A phenylalanine on a loop of the ATP synthase gamma chain marked the target site, alongside helices bearing both nonpolar and charged side chains. The starting design was a helical minibinder of 91 residues. All structures and binding outcomes described here were computed, not measured.

Target sequence: MASGKDLKNRIKSITSIKKITKAMKMVAASKLRQVQNALEAVRPISGLTTSVVSEIQNTLLNMETENQSKESIKKLVIVISSDRGLCGGINSSVVKDTRLNIKSSQKNNELIELYTIGDKAKDVLVRSHAHHMNTAISETAKRKLSFAIASIISEDILKSQFDVCEIVYNQFKSVISQNLVRSQLYSRNNLNKAFFDWNTYEFDSEKSSVLYDLYEYNLAIAIYNAMLENATSEQGARMNAMDSASRNASEMIDKLTLTYNKARQAAITSELIEIISCASAVAK

Starting binder: GEEEKQDKFFDKLIELYEGYKEKYKDYPDLVEVIESIILKLRLLKALFKVVIRAAEKGNQFAINIYPDLKIATMNFLKLLEQQYMEELAAQ

Predicted complex (target, then binder):
Amino acid sequence: MASGKDLKNRIKSITSIKKITKAMKMVAASKLRQVQNALEAVRPISGLTTSVVSEIQNTLLNMETENQSKESIKKLVIVISSDRGLCGGINSSVVKDTRLNIKSSQKNNELIELYTIGDKAKDVLVRSHAHHMNTAISETAKRKLSFAIASIISEDILKSQFDVCEIVYNQFKSVISQNLVRSQLYSRNNLNKAFFDWNTYEFDSEKSSVLYDLYEYNLAIAIYNAMLENATSEQGARMNAMDSASRNASEMIDKLTLTYNKARQAAITSELIEIISCASAVAK
Amino acid sequence: GEEEKQDKFFDKLIELYEGYKEKYKDYPDLVEVIESIILKLRLLKALFKVVIRAAEKGNQFAINIYPDLKIATMNFLKLLEQQYMEELAAQ
Repeated sequence: MASGKDLKNRIKSITSIKKITKAMKMVAASKLRQVQNALEAVRPISGLTTSVVSEIQNTLLNMETENQSKESIKKLVIVISSDRGLCGGINSSVVKDTRLNIKSSQKNNELIELYTIGDKAKDVLVRSHAHHMNTAISETAKRKLSFAIASIISEDILKSQFDVCEIVYNQFKSVISQNLVRSQLYSRNNLNKAFFDWNTYEFDSEKSSVLYDLYEYNLAIAIYNAMLENATSEQGARMNAMDSASRNASEMIDKLTLTYNKARQAAITSELIEIISCASAVAK
Repeated sequence: GEEEKQDKFFDKLIELYEGYKEKYKDYPDLVEVIESIILKLRLLKALFKVVIRAAEKGNQFAINIYPDLKIATMNFLKLLEQQYMEELAAQ
């Protein structure tokens, strides 16, 4: 049986953990409200922009069949994770998907490169897939996440040569639910071809500039939305994990307190019996 | 027409925020918010151009989505103004 001192020390330690996890939950809740507000502002326009671009591409049907030559397809995968842990499984899920994507690309004779945003996915993927790593950016370069930062990242991505760009991230559903999403963003050349067919009318010399502007901004807003989705998912998952840890600590405190009280009562009872026995011996 | 009307609207807003960017150039947190707003306005301008041109040439998807685009944009512009005002007040 653990000593009463050991039980009391464990209760004290777990009580400290309960306080810390509760504080971490509150910080995560505050950060969640901030990033969720930005996400809710961006989602509608990001969705409409993507809907327009997708409709343009739908007029071509089977866009990927034009890349069915025996040539290897060059694929760039944007992997979004957090810089910090203790956010449930959001980081492990994108790493798992990325590993499956790499394995699939090897079977399909695809050349695959990784563009990581966030340290957690980078730290894992660099160990076993370093030769696939193109670029790694920290999510929290001590700056507020903004469309300007996402636009800079988009410009950097556009310097890379690729046929297909994919983005994998956790989409925020609720504090208790995040969905892994892998979205396909086509290369500039495929989009140019789609834009031309969709707008088969005559255009002045400015039409190419407008369509390229839309493509570049759509890539930027899609990356921005994905980063906001991930940031919101991170805080939601962290809030949920900390809430669960705090409740588990409370249950453990209750169990240990009951055990402590029973052990203390048994010790007092034993000492009282001994005192009574001694007192009885002295009295004869 | 409609394209010119919307171009003038977005160009005036972009010009306004470019002016704010110069006015508040010594406040880096505010400048970052202003730059983000300007980029979002340029996105909206490009999106409106593509949708309006396609709708005027009879593209049924563009015709159908344009009213939704206008409503979503008005709501989005209100949120951009709120972001600017909140950051301005924080300075």

Each step altered the incumbent, the best design so far, and was compared with it.

Step 1. When it came to Phe76→His, predicted binding got far worse. On the binder's third helix, Phe76 had rested against target Val42 and Ile45, whereas the histidine variant could not be placed with confidence. A smaller, polar ring probably suited these nonpolar neighbours poorly.

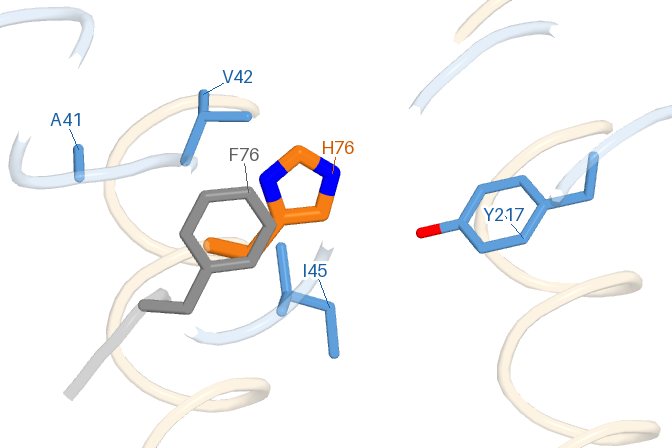
Binder Phe76→His near target Val42 and Ile45, with the old side chain gray, the new one orange and target residues blue. Dashes in these pictures mark polar contacts in a single prediction; the description keeps to bonds found in a majority of the models.

Step 2. The pair Asp29→Tyr and Phe61→His far outperformed the incumbent in the prediction, and both changes were carried forward. On the second helix, Asp29 had lacked a steady partner, while Tyr29 lay against target Arg143. On the third, His61 kept the phenylalanine's contacts with target Ser51 and Glu55, gave up Val52 and added a hydrogen bond to Ser51, which a phenyl ring cannot supply. Elsewhere, binder Asn59 hydrogen-bonded to target Glu55, and target Phe147 gained a contact from binder Leu80 and a backbone hydrogen bond from binder Gln83. This step could not apportion credit between the changes.

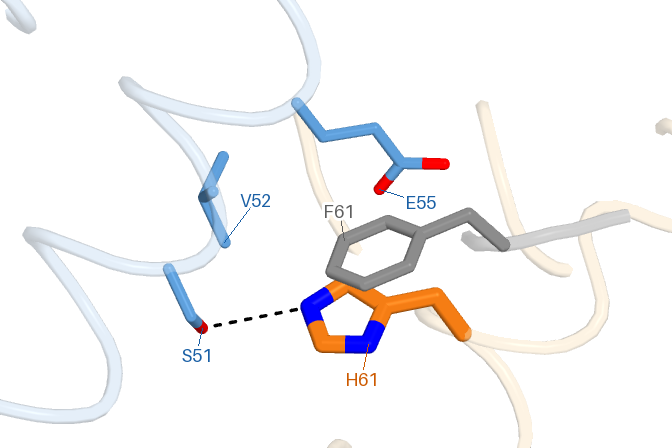
Binder Phe61→His with target Ser51, Val52 and Glu55.

Step 3. The model said Phe76→Tyr weakened the interface. Tyrosine still met target Val42, Ile45 and Ile221 but lost Phe147, and binder Leu80 and Gln83 lost their hold on the same target loop. The added hydroxyl may have been hard to accommodate in this largely nonpolar pocket.

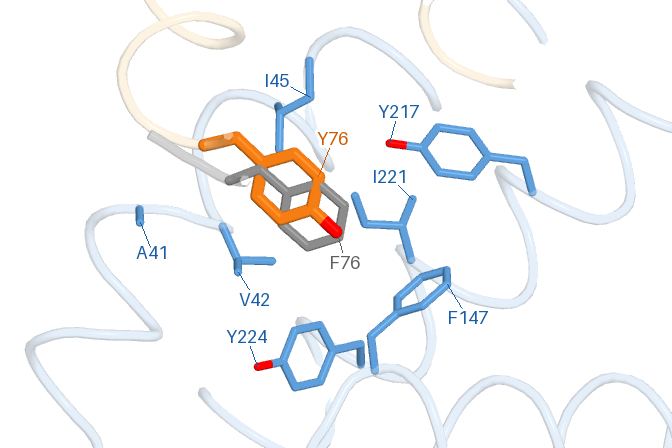
Binder Phe76→Tyr among target Val42, Ile45, Phe147 and Ile221.

Step 4. Lys40→Tyr with Phe76→Trp was expected to leave binding about as it was, and neither was kept. On the second helix, Tyr40 retained target Phe147 and exchanged the lysine's hydrogen bond to target Ser151 for contacts with Tyr217 and Ala220. Trp76 kept the phenylalanine's partners and reached target Tyr224, while binder Arg53 formed a salt bridge with target Asp204. The pocket appeared to have room for a larger ring, although one change could have offset the other.

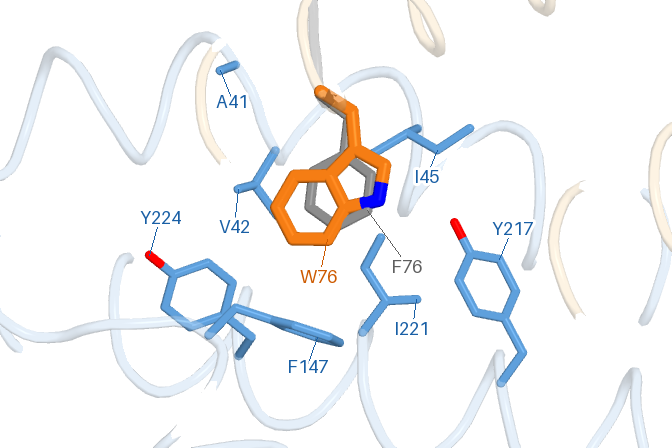
Binder Phe76→Trp among target Val42, Ile45, Phe147, Ile221 and Tyr224.

Step 5. Following Tyr29→Glu, the modelled complex was about equally stable, and Tyr29 stayed. Glutamate lost the contact with target Arg143 and found no lasting replacement, despite its complementary charge. That contact therefore seemed dispensable, pointing to His61 as the likelier source of the gain in step 2.

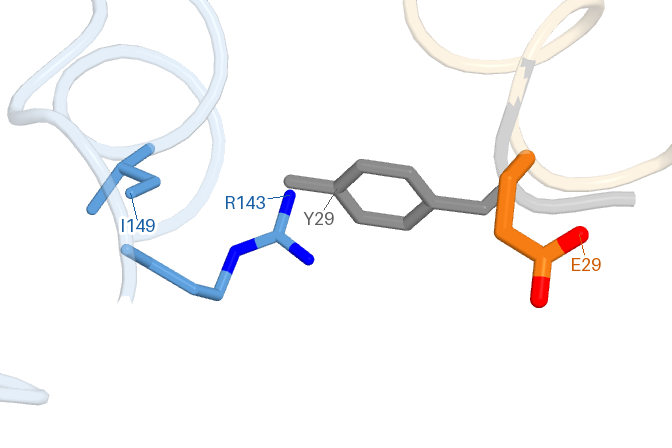
Binder Tyr29→Glu near target Arg143 and Ile149.

Step 6. As a result of Leu47→Arg, predicted affinity fell sharply. The leucine, on the second helix, had sat against target Leu214. Arginine instead hydrogen-bonded to target Thr49 and the backbone of Leu48, while binder Asn59 and His61 lost their hydrogen bonds. The new bonds probably could not repay those losses and the cost of putting a charge among nonpolar side chains.

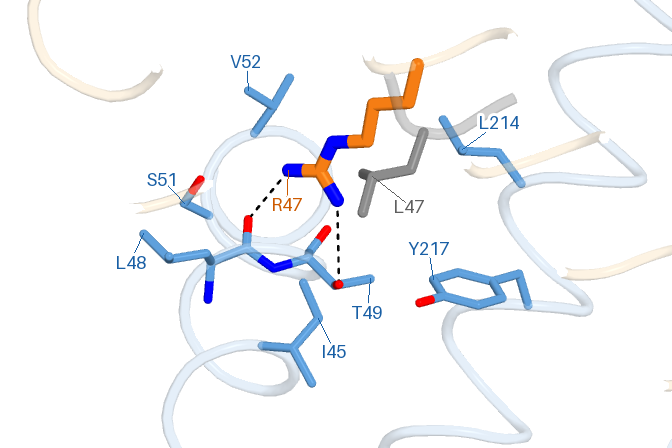
Binder Leu47→Arg with target Leu48, Thr49 and Leu214.

Step 7. As for Leu43→Ile, computed binding stayed about where it was, and the leucine remained. Both isomers touched target Asp213 and Tyr217 from the second helix, suggesting that either branching pattern fitted. The shifts elsewhere were mixed: target Asp204 gained a salt bridge with binder Arg53 but also came near the like charge of binder Glu3, and binder Asn59 lost its hydrogen bond.

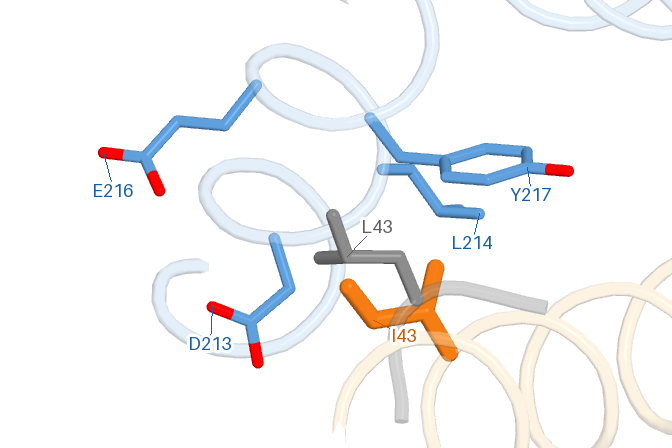
Binder Leu43→Ile beside target Asp213 and Tyr217.

Step 8. Set against the incumbent, Leu47→His underperformed in the prediction. Histidine preserved the contact with target Leu214 and added Thr49 and Tyr217. As with arginine, the likely difficulty was polarity at a position suited to a hydrocarbon, which touching more residues did not overcome.

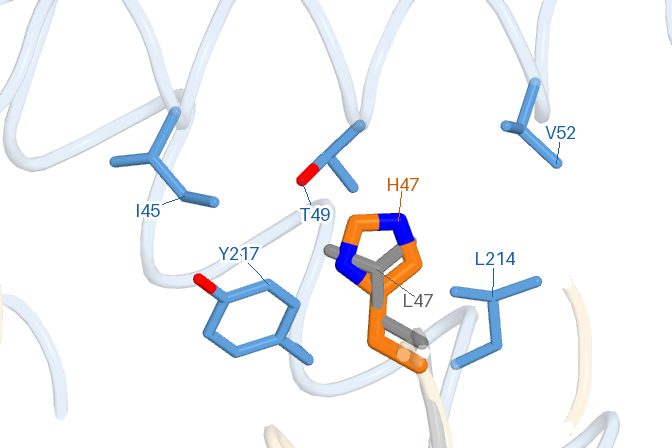
Binder Leu47→His with target Thr49, Leu214 and Tyr217.

Step 9. According to the model, Arg53→Asn weakened the interface. This second-helix arginine had no consistent partner in the incumbent, and asparagine only grazed target Phe203 and Lys207, so the local contacts did not explain the result. Farther away, binder Asn59 lost its bond to target Glu55, and binder Leu79 lost touch with target Ala38.

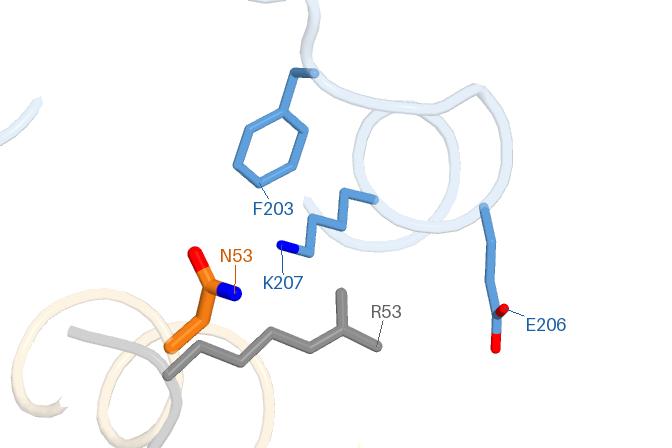
Binder Arg53→Asn near target Phe203, Glu206 and Lys207.

Step 10. Ile65→Tyr was expected to weaken binding. The isoleucine, on the third helix, had leaned on target Leu48, but tyrosine met Val52 instead, and the hydrogen bonds from binder Asn59 and His61 disappeared. The compact, beta-branched isoleucine may have seated this end of the helix better than a long aromatic side chain could.

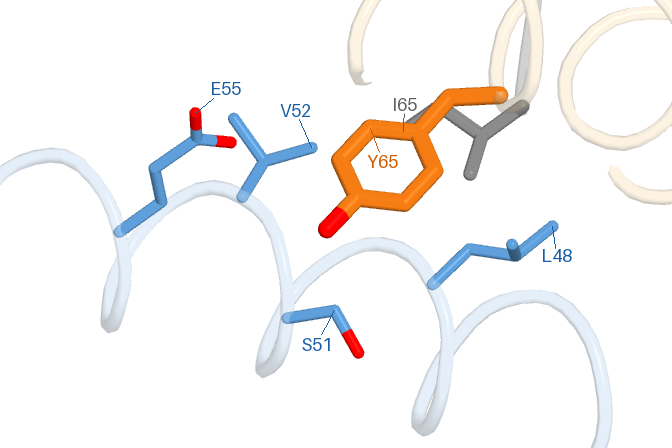
Binder Ile65→Tyr with target Leu48, Ser51, Val52 and Glu55.

Step 11. After Phe76→Leu, the predicted complex was about as stable as before, and Phe76 was retained. Leucine held on to target Ile45 and Phe147 while losing Val42 and Ile221. Nonpolar character thus seemed to matter more here than aromaticity.

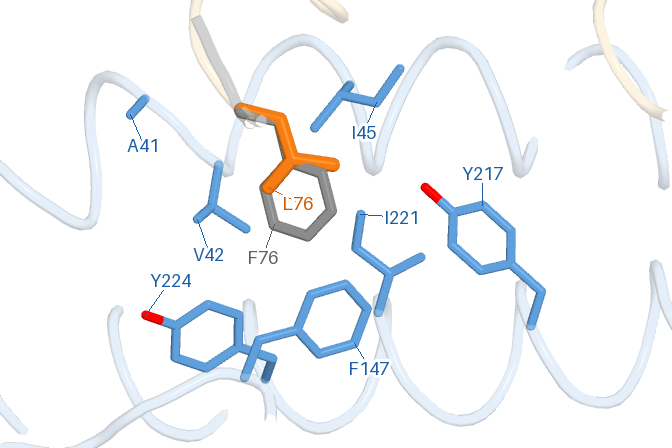
Binder Phe76→Leu among target Val42, Ile45, Phe147 and Ile221.

Step 12. With Glu32→Met and Leu79→Val, computed affinity dropped steeply. On the second helix, Glu32 had lain against target Ile152, which methionine only brushed. On the third, the shorter Val79 kept target Ala41 but no longer reached Ala38. Binder Leu80 and Gln83 also lost their contacts with target Phe147, though binder Lys57 gained a salt bridge to target Glu202. Looser packing was a plausible cause, but neither change was tested alone.

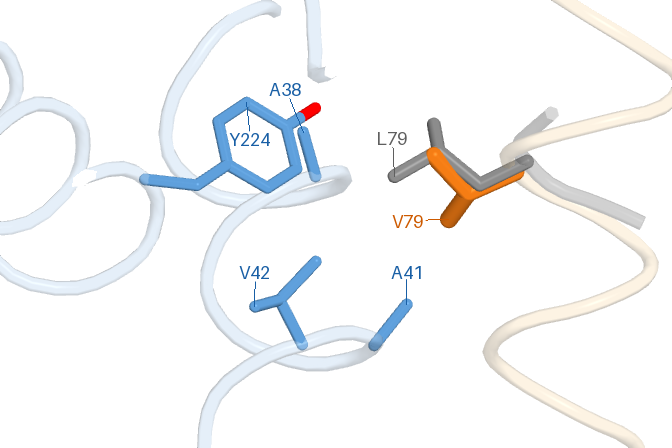
Binder Leu79→Val beside target Ala38 and Ala41.

Step 13. When it came to His61→Thr with Ile65→Leu, predicted binding got worse. Threonine lost the hydrogen bond to target Ser51 and scarcely reached Glu55, while Leu65 kept target Leu48 and added Val52. Losing the histidine's contacts could account for the decline, though the altered shape at binder position 65 might also have contributed.

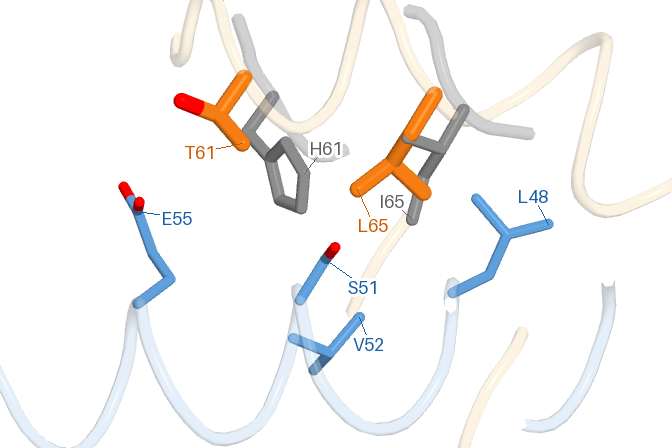
Binder His61→Thr and Ile65→Leu with target Leu48, Ser51, Val52 and Glu55.

Step 14. The pair Ala72→Val and Glu86→Asp, both on the third helix, stood far below the incumbent in the prediction. Valine met the same target residues as alanine, Pro44 and Ile45, and may have crowded them. Aspartate, a methylene shorter than glutamate, reduced the salt bridge with target Lys144 to a marginal contact. Either change, or both, could have been responsible.

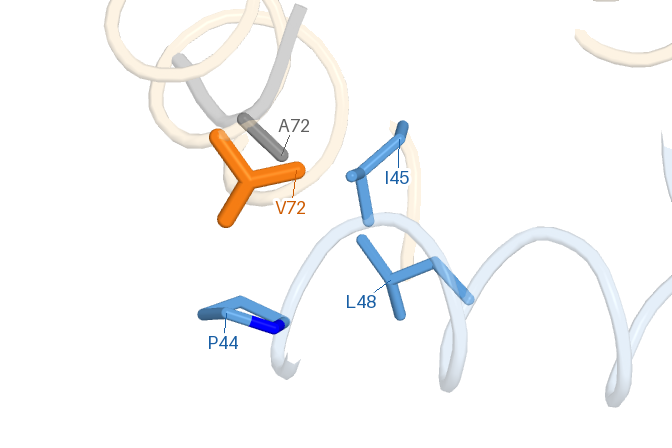
Binder Ala72→Val beside target Pro44, Ile45 and Leu48.

Step 15. The model said Lys40→Ala greatly strengthened the interface, and this variant became the incumbent. Alanine gave up the hydrogen bond to target Ser151 but stayed against Phe147. Binder Ser36 now met that phenylalanine too, and binder Lys49 reached target Val210. Removing a long, charged side chain probably let the second helix settle closer, which the bulky tyrosine of step 4 may not have allowed.

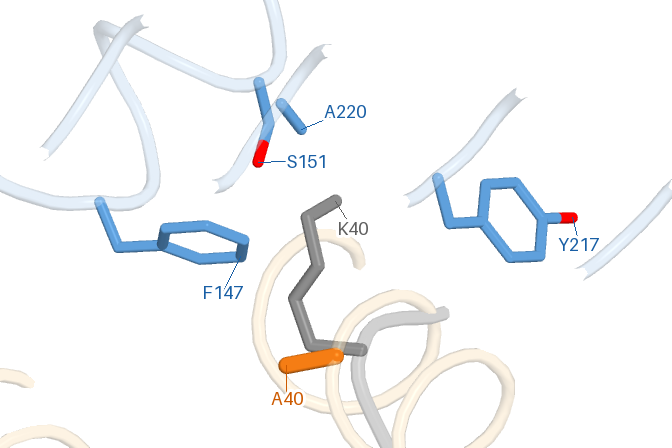
Binder Lys40→Ala with target Phe147 and Ser151.

Step 16. Asn59→Lys was expected to leave binding essentially unchanged, and it was not kept. In this incumbent the asparagine, on a binder loop, only skimmed target Glu55, and lysine made no persistent contact. An opposite charge nearby was apparently not enough to secure a salt bridge.

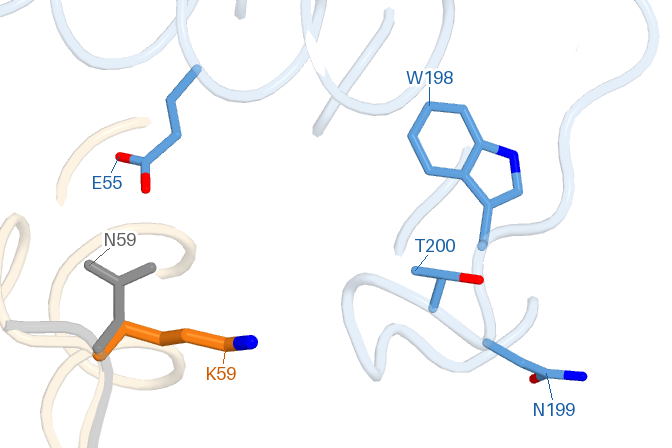
Binder Asn59→Lys near target Glu55 and Trp198.

Step 17. Following Phe76→Asp, the modelled complex was far less stable. Phenylalanine had nestled among target Val42, Ile45, Phe147 and Tyr224, whereas the aspartate variant had no reliable placement. A small carboxylate would presumably leave the pocket underfilled and be costly to strip of water.

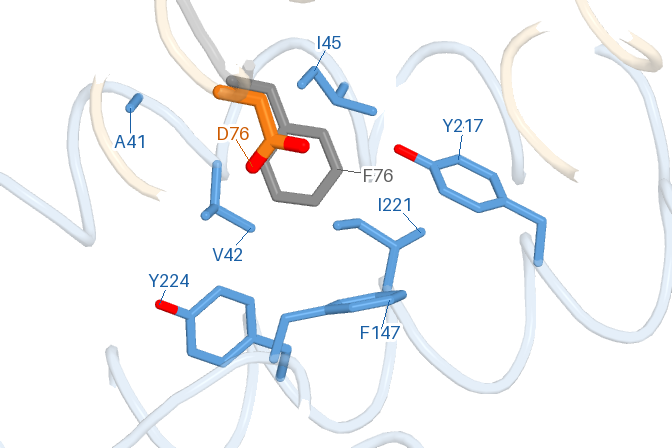
Binder Phe76→Asp with target Val42, Ile45, Phe147 and Tyr224.

The best design was that of step 15, carrying Asp29→Tyr, Lys40→Ala and Phe61→His. It ranked far above the start, and its interface was predicted with confidence.

Final binder: GEEEKQDKFFDKLIELYEGYKEKYKDYPYLVEVIESIILALRLLKALFKVVIRAAEKGNQHAINIYPDLKIATMNFLKLLEQQYMEELAAQ

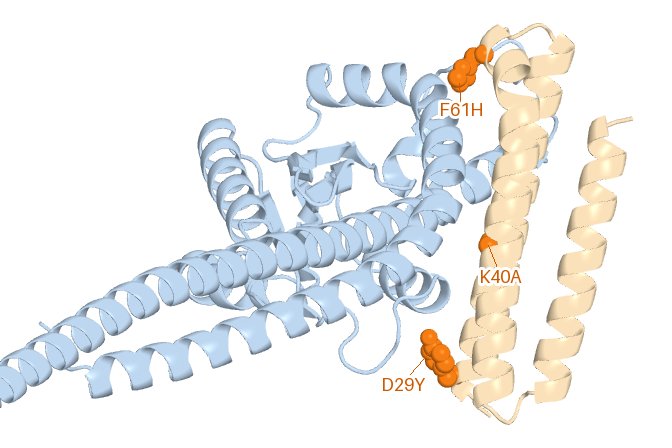
The whole final complex, with the target pale blue, the binder pale orange and side chains that differ from the start as orange spheres.

Overall, the predictions favored a nonpolar face across the binder's second and third helices. Binder position 76 called for a sizeable hydrophobic side chain against target Ile45 and Phe147: phenylalanine or leucine served, as did tryptophan within a paired change. Binder position 47 favored leucine against target Leu214, position 65 favored isoleucine against target Leu48, and position 43 accepted either beside target Tyr217. At binder position 40, next to target Phe147, a small alanine did best.

Around that face, the favored design placed binder His61 within hydrogen-bonding reach of target Ser51, binder Gln83 at the backbone of target Phe147, and binder Glu86 opposite target Lys144. Binder positions 29 and 59 tolerated the changes tried. The predictions argued against polar or charged replacements at binder positions 47 and 76, tyrosine at 65 and asparagine at 53. On the less certain evidence of paired changes, they also favored keeping the binder's Ala72 small and preserving its Glu32, Leu79 and Glu86.